Researcher: The target is endoribonuclease YbeY from Cyanophyceae: MVPQVEVWLQVAPCQVPQITTEDWQHWFQVWIGTLGITLSPIHQYELGLQLIDDAGIQRLNAAYRHQDTATDVLAFAALEAGLPPADLLRQEPLYLGDIIISLDTAACQARAQGHSLTQEVLWLASHGLLHLLGWDHPNDERLIKMLEQQEKLLVRIGWSG

The starting minibinder is: MSRMEYLVFVVRNQYGLEAEYLSREALELIERFLAAAARGDERSVTELYRELRALVRREQRAQ

Structure prediction before any mutation:
């Protein structure tokens, strides 16, 4: 299956991974295909991706989650509102939501774990995608399953952990 | 949900989250879109939504 994924990319002017919009679109396409997602009858999806600093993600966390803290990744799942009406679903890409990643926190985590920044950003993006698709980890069992799925996603794009 | 409700949701959610990166022109389109939605003008809502998406995509490519 070859889904198409449009990525609306924003990168703040800071330490930036060598990843293009085309790279992101390819990787999300591989991931959606790997997950077997068939929510779009036209096999077209879109999502927002922001790679920003701690201050930026903290402002979004405060404004939309009412938590005045920095974090590594936020995911705003559009599917929580339900699927669009059938006529829109057949005519337009399915908007999955937005993934917001702090490059500052990702860099710290990459150094702490011995990973490249790129590898850490991909890990966080895969985590965000699973959240957009309705995955959650309220307990350890669910968390382990989610982490195992993330490992599979990274392997599929040539990144092993 | 209805077509109008869905389009309003997408505009509020996606472009609210991206507001810091939107041009003044995009923000003005969003205001016009929301005003049309508030008065139930489905034709204008649809047209403004398409204009907004086209503008944002064009500005994304210029980055």
């Amino acid at each position: 299956m070859v889904p198409q994924v449009e990525v609306w990319l924003q990168v703040a002017p800071c330490q930036v991974p060598q990843i293009t919009t085309e790279d992101w679109q390819h990787w999300f396409q591989v991931w959606i295909g790997t997950l077997g997602i068939t929510l779009s009858p036209i096999h077209q999806y879109e999502l927002g991706l922001q790679l920003i600093d701690d201050a930026g993600i903290q402002r979004l966390n405060a404004a939309y989650r009412h938590q005045d803290t920095a974090t590594d990744v936020l995911a705003f799942a559009a599917l929580e509102a339900g699927l669009p009406p059938a006529d829109l679903l057949r005519q337009e890409p399915l908007y999955l939501g937005d993934i917001i990643i702090s490059l500052d926190t990702a860099a710290c985590q990459a150094r702490a774990q011995g990973h490249s920044l790129t590898q850490e950003v991909l890990w966080l993006a895969s985590h965000g995608l699973l959240h957009l698709l309705g995955w959650d980890h309220p307990n350890d069992e669910r968390l382990i399953k989610m982490l195992e799925q993330q490992e599979k996603l990274l392997v599929r794009i040539g990144w092993s952990g | 949900m209805s077509r109008m409700e869905y389009l309003v949701f997408v505009v509020r959610n996606q472009y609210g989250l991206e507001a810091e990166y939107l041009s003044r022109e995009a923000l003005e389109l969003i205001e016009r879109f929301l005003a049309a939605a508030a008065r139930g003008d489905e034709r204008s809502v649809t047209e403004l939504y398409r204009e907004l998406r086209a503008l944002v995509r064009r500005e994304q490519r210029a980055q």

Modeller: Every structure and binding outcome here is computed, not measured.

Researcher: The first trial is Q14R, in the binder's first helix, where Gln14 rests against target Trp8 and Tyr95. Would it hurt binding?

Modeller: No, it's predicted to help. Arg14 keeps both contacts, and its positive charge may suit the target's nearby acidic residues. This variant becomes the parent sequence for the next substitution.

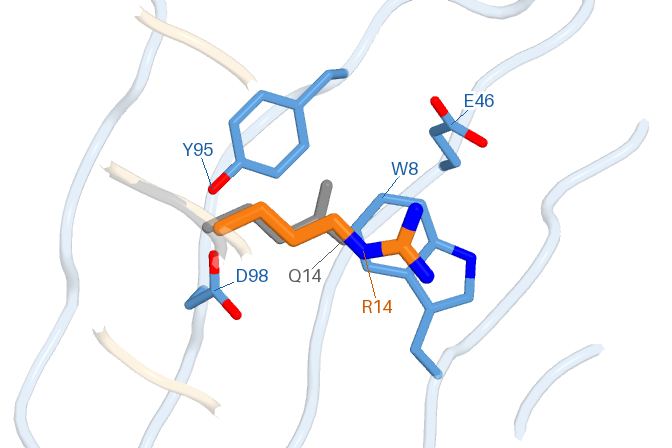
Q14R near target Trp8, Glu46, Tyr95 and Asp98, with the old side chain gray, the new one orange and target residues blue. These views use one predicted model apiece and draw its polar contacts as dashes; some don't hold up in repeat predictions, and the text doesn't count them.

Researcher: Further along that helix, Tyr21 touches target Gln10. Would the Y21W variant bind less well than the parent sequence?

Modeller: No, it's expected to bind better. Trp21 lies against target Trp8, Gln10 and Val11 and hydrogen-bonds to Gln50. The larger ring's reach probably outweighs the loss of binder Asn13's hydrogen bond to target Tyr95. Y21W is carried forward.

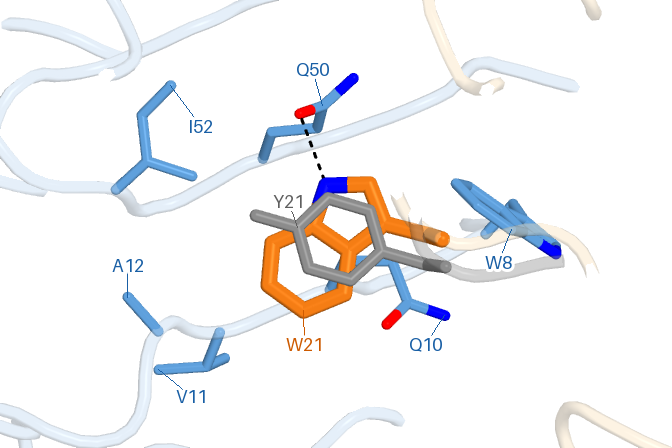
Y21W with target Trp8, Gln10, Val11 and Gln50.

Researcher: Val56, in the binder's third helix, contacts target Trp8. With V56I, would the complex be more or less stable?

Modeller: About equally stable, by prediction. Ile56 meets the same ring, and its extra carbon apparently adds little. Val56 stays.

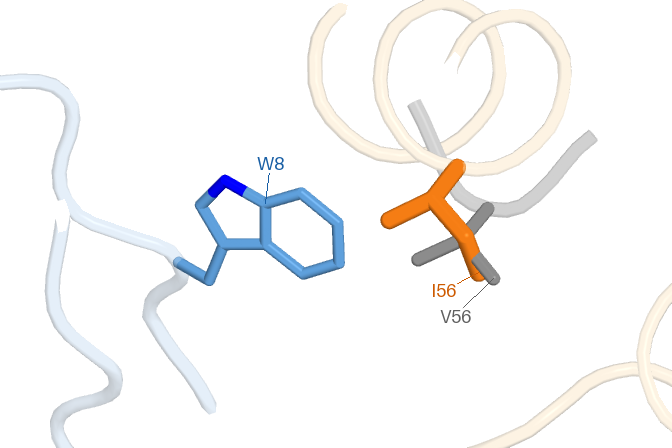
V56I beside target Trp8.

Researcher: Phe9, in the binder's first helix, covers target Ala78 and Ala81. Would you keep F9Y or drop it?

Modeller: Drop it; predicted binding suffers. Tyr9 retains only Ala81. Its polar hydroxyl may sit poorly beside this small nonpolar patch, though the contacts alone don't establish the cause.

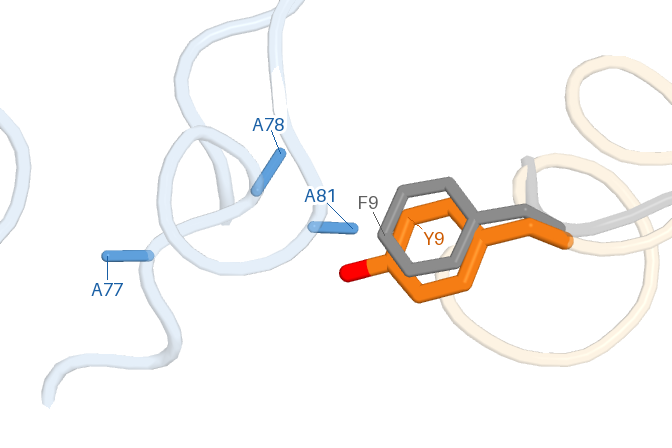
F9Y with target Ala77, Ala78 and Ala81.

Researcher: Binder Glu18, also in the first helix, touches target Trp8 and lies near the similarly charged Asp98. Is E18D predicted to be the better binder?

Modeller: No, predicted worse, so Glu18 stays. Asp18 hydrogen-bonds to target Gln50, and contacts appear elsewhere with target Leu88, Tyr95 and Glu6. The likely problem is that the shorter side chain gives up Trp8 while still placing negative charge beside Asp98.

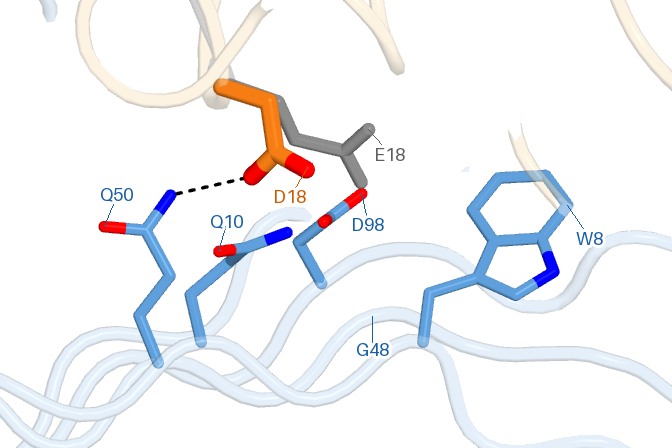
E18D with target Trp8, Gln50 and Asp98.

Researcher: Asn13, midway along the binder's first helix, now has no lasting target contact. Would N13L hurt how the binder sticks?

Modeller: No, the prediction is that it helps. Leu13 settles against target Ala78, and binder Leu7 gains contact with target Leu88. Leucine plausibly suits this nonpolar surface better than an unpaired amide does. It joins the parent sequence.

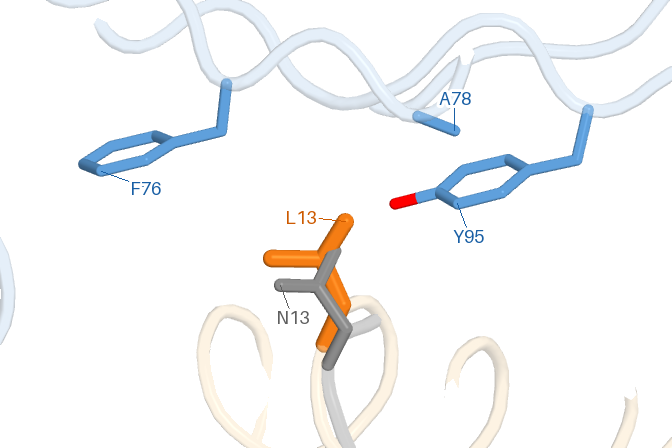
N13L with target Phe76, Ala78 and Tyr95.

Researcher: Arg57, in the binder's third helix, forms a salt bridge with target Glu6. Would the R57K variant bind less well?

Modeller: No, it's modelled to bind about as well. Lys57 preserves the bridge, suggesting that either positive side chain serves. The parent sequence retains arginine.

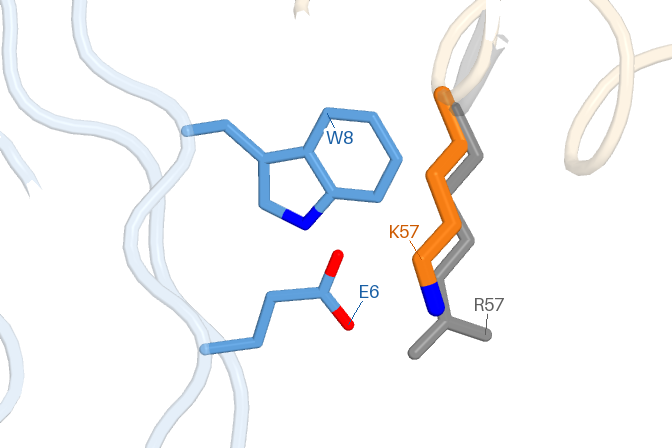
R57K near target Glu6 and Trp8.

Researcher: This trial combines F9L and E20L in the binder's first helix. Phe9 touches target Ala78 and Ala81, while Glu20 forms a salt bridge with target Arg59. Is the complex more or less stable?

Modeller: Less stable, as computed, so neither is kept. Leu9 contacts only Ala81, and Leu20 just grazes Arg59, with no charge to pair with it. Either substitution, or their combination, could be responsible.

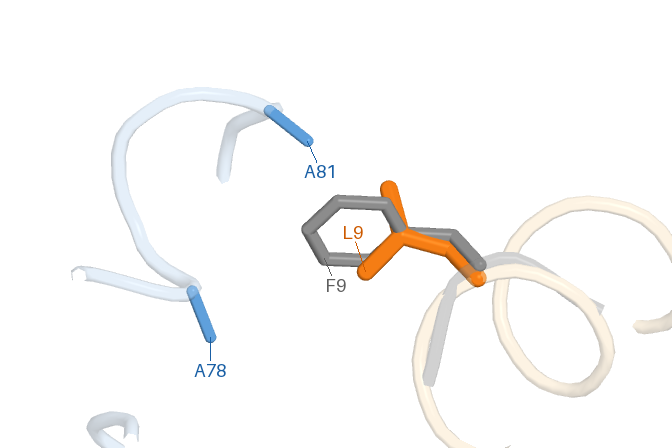
F9L beside target Ala78 and Ala81.

Researcher: Binder Glu18 still sits near the negative charge of target Asp98. Would you keep or drop E18W?

Modeller: Keep it; predicted binding improves. Trp18 spreads across target Trp8, Leu9 and Gln10 and hydrogen-bonds to Asp98. Binder Tyr15 and Arg53 also pick up Trp8, and binder Arg50 pairs with target Glu92. The benefit probably comes from replacing a repelling charge with a broad ring that can donate a hydrogen bond.

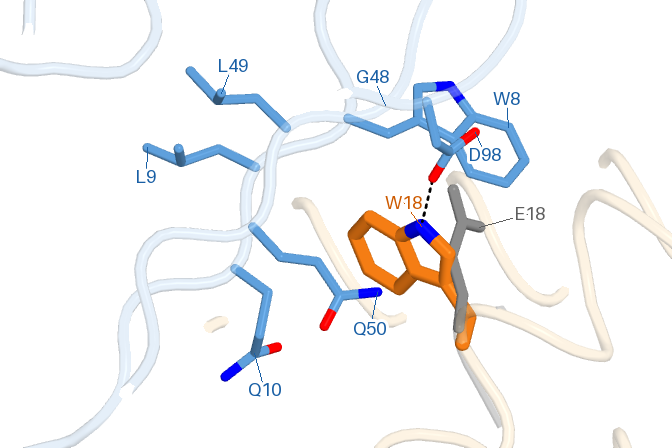
E18W with target Trp8, Leu9, Gln10 and Asp98.

Researcher: Next door, binder Leu17 nestles against target Tyr64, Phe76 and Asp98, with a backbone hydrogen bond to Gln50. Is L17M predicted to be the better binder?

Modeller: No, predicted far worse, so Leu17 stays. Met17 keeps those partners and adds a backbone hydrogen bond to Tyr64. Binder Arg14 and Trp18 gain contacts, while binder Arg53 loses target Trp8 and binder Arg61 loses its bridge to target Glu6. These shifts don't explain so large a drop; perhaps branched leucine fits the site better than flexible methionine.

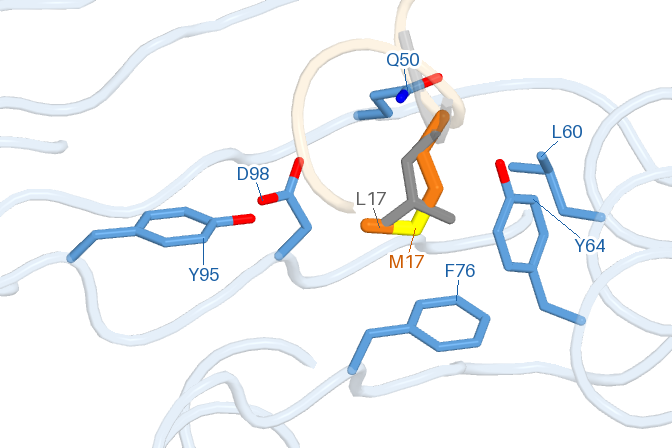
L17M with target Gln50, Tyr64, Phe76 and Asp98.

Researcher: R53Y and Q60I come together in the binder's third helix. Both old residues touch target Trp8, and Arg53 also forms a salt bridge with target Glu46. Would the pair hurt binding?

Modeller: No, it's expected to help, and both enter the parent sequence. Tyr53 lies against Trp8 and Glu46, trading the salt bridge for a hydrogen bond. Ile60 keeps the Trp8 contact, and binder Trp18 gains target Gln50. More hydrophobic surroundings may suit Trp8, but neither substitution can be credited alone.

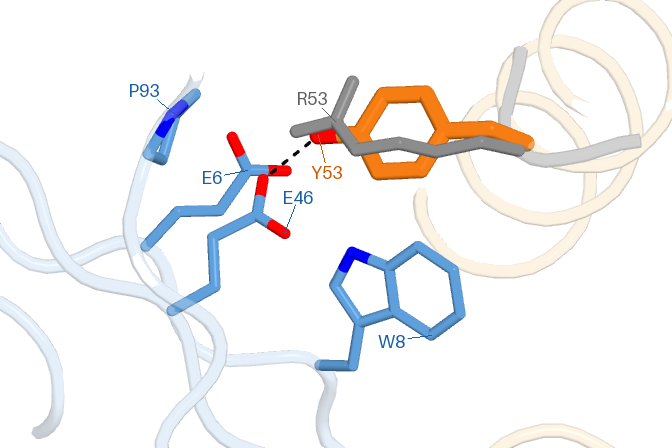
R53Y with target Glu6, Trp8 and Glu46.

Researcher: Binder Glu20 still pairs with target Arg59. Would the E20Q variant bind less well than the parent sequence?

Modeller: No, about as well, according to the prediction. Neutral Gln20 only brushes Arg59, so that salt bridge seems to contribute little, perhaps because water competes for both charges. Glu20 remains.

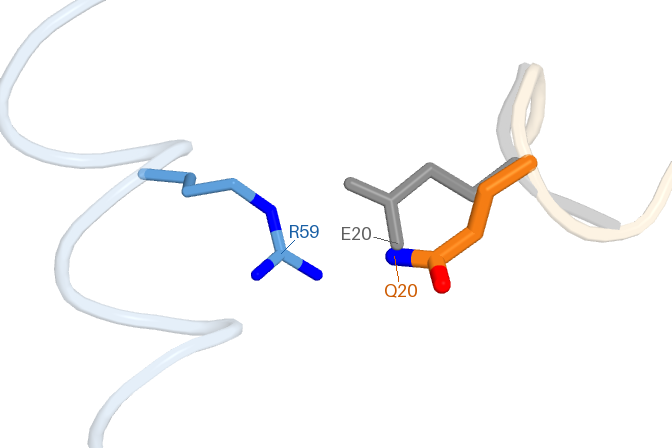
E20Q beside target Arg59.

Researcher: Arg3, early in the binder's first helix, forms a salt bridge with target Asp87 and touches Leu88. Would R3L make the complex more or less stable?

Modeller: Its computed stability is about the same. Leu3 makes only glancing contact with target Pro85 and Leu88, which suggests that this position carries little of the interface. Arg3 stays.

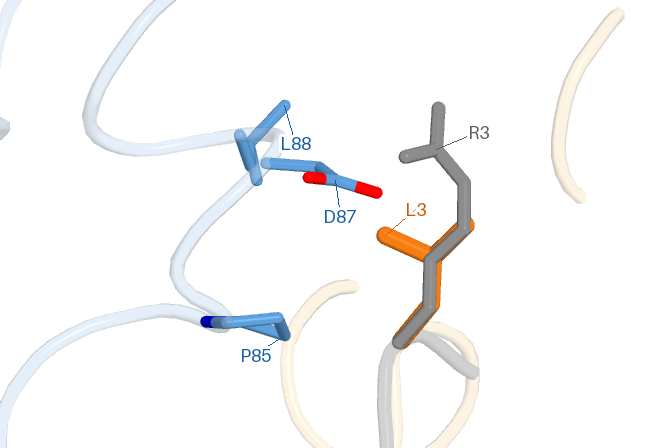
R3L with target Pro85, Asp87 and Leu88.

Researcher: Ala38, in the binder's second helix, has no consistent contact with the target. Would you keep A38G or drop it?

Modeller: Either way; predicted binding doesn't shift. Gly38 is also away from the interface, which probably explains why. The parent sequence keeps alanine, generally the better helix former.

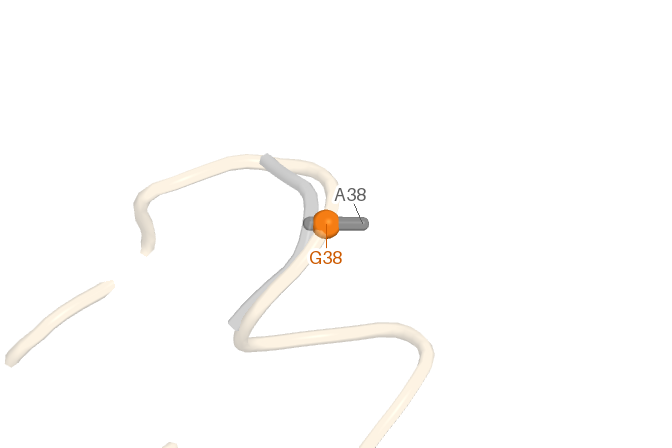
A38G, with no target residue near enough to be drawn.

Researcher: Binder Arg14 now touches target Trp8 and Tyr95 and forms a salt bridge with Glu46. Is R14P predicted to be the better binder?

Modeller: No, predicted far worse. Pro14 holds on to Tyr95 alone. Binder Tyr15 and Tyr53 lose Trp8 and binder Arg57 loses its packing against target Glu6, although binder Trp18 gains target Gly48. Proline removes the long, charged side chain and, lacking a backbone NH, probably disturbs the helix too. Arg14 stays.

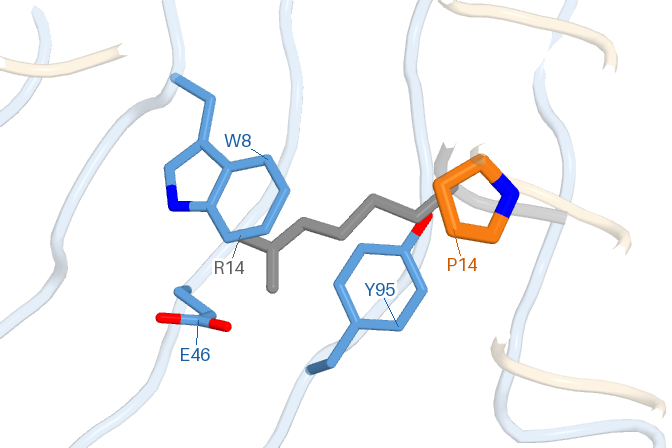
R14P with target Trp8, Glu46 and Tyr95.

Researcher: Binder Phe9 still lies over target Ala78 and Ala81. Would F9I hurt binding?

Modeller: No, the prediction shows no real effect, and Phe9 remains. Ile9 touches only Ala81, just as tyrosine and leucine do here, so losing Ala78 cannot by itself explain those earlier results. A nonpolar side chain may be enough, at least with binder Leu13 covering Ala78.

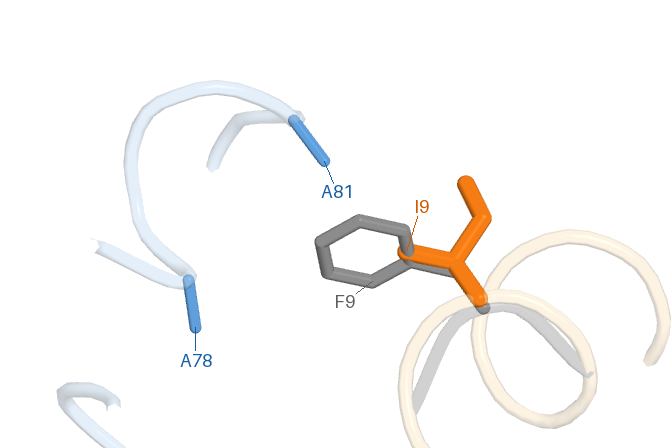
F9I beside target Ala78 and Ala81.

Researcher: Which design is best overall?

Modeller: The one carrying N13L, Q14R, E18W, Y21W, R53Y and Q60I. It is predicted to bind far better than the starting design, with a confidently modelled interface. Its sequence is: MSRMEYLVFVVRLRYGLWAEWLSREALELIERFLAAAARGDERSVTELYRELYALVRREIRAQ

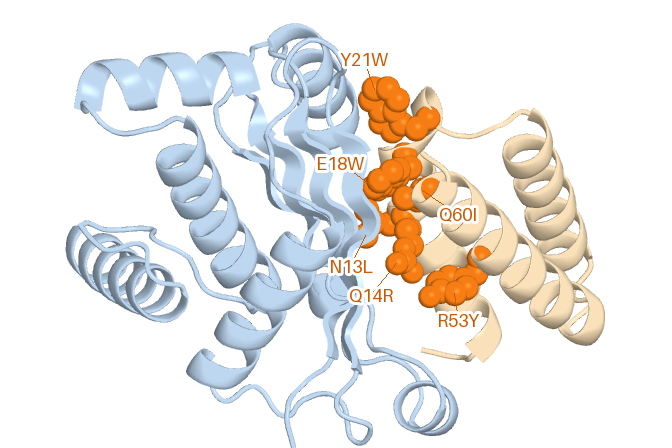
The final complex, with the target pale blue, the binder pale orange and side chains that differ from the start as orange spheres.

Researcher: What does this target want from a binder?

Modeller: The predictions favor surrounding target Trp8 and its neighboring strands with large side chains from the binder's first and third helices. Binder positions 18 and 21 favor tryptophan, which combines broad packing with hydrogen bonds to target Asp98 and Gln50, respectively. Position 14 favors arginine, reaching target Trp8, Tyr95 and Glu46. Leucine suits position 13, beside target Ala78, and position 17, against target Tyr64 and Phe76. Binder Tyr53 and Ile60 are favored as a pair.

There is more latitude elsewhere in the binder: phenylalanine or isoleucine at 9, valine or isoleucine at 56, and arginine or lysine at 57. The salt bridges from positions 3 and 20 each appear dispensable.

The predictions argue most strongly against proline at 14 and methionine at 17. They also disfavor tyrosine at 9, leucines at 9 and 20 together, and an acidic side chain at 18 facing target Asp98.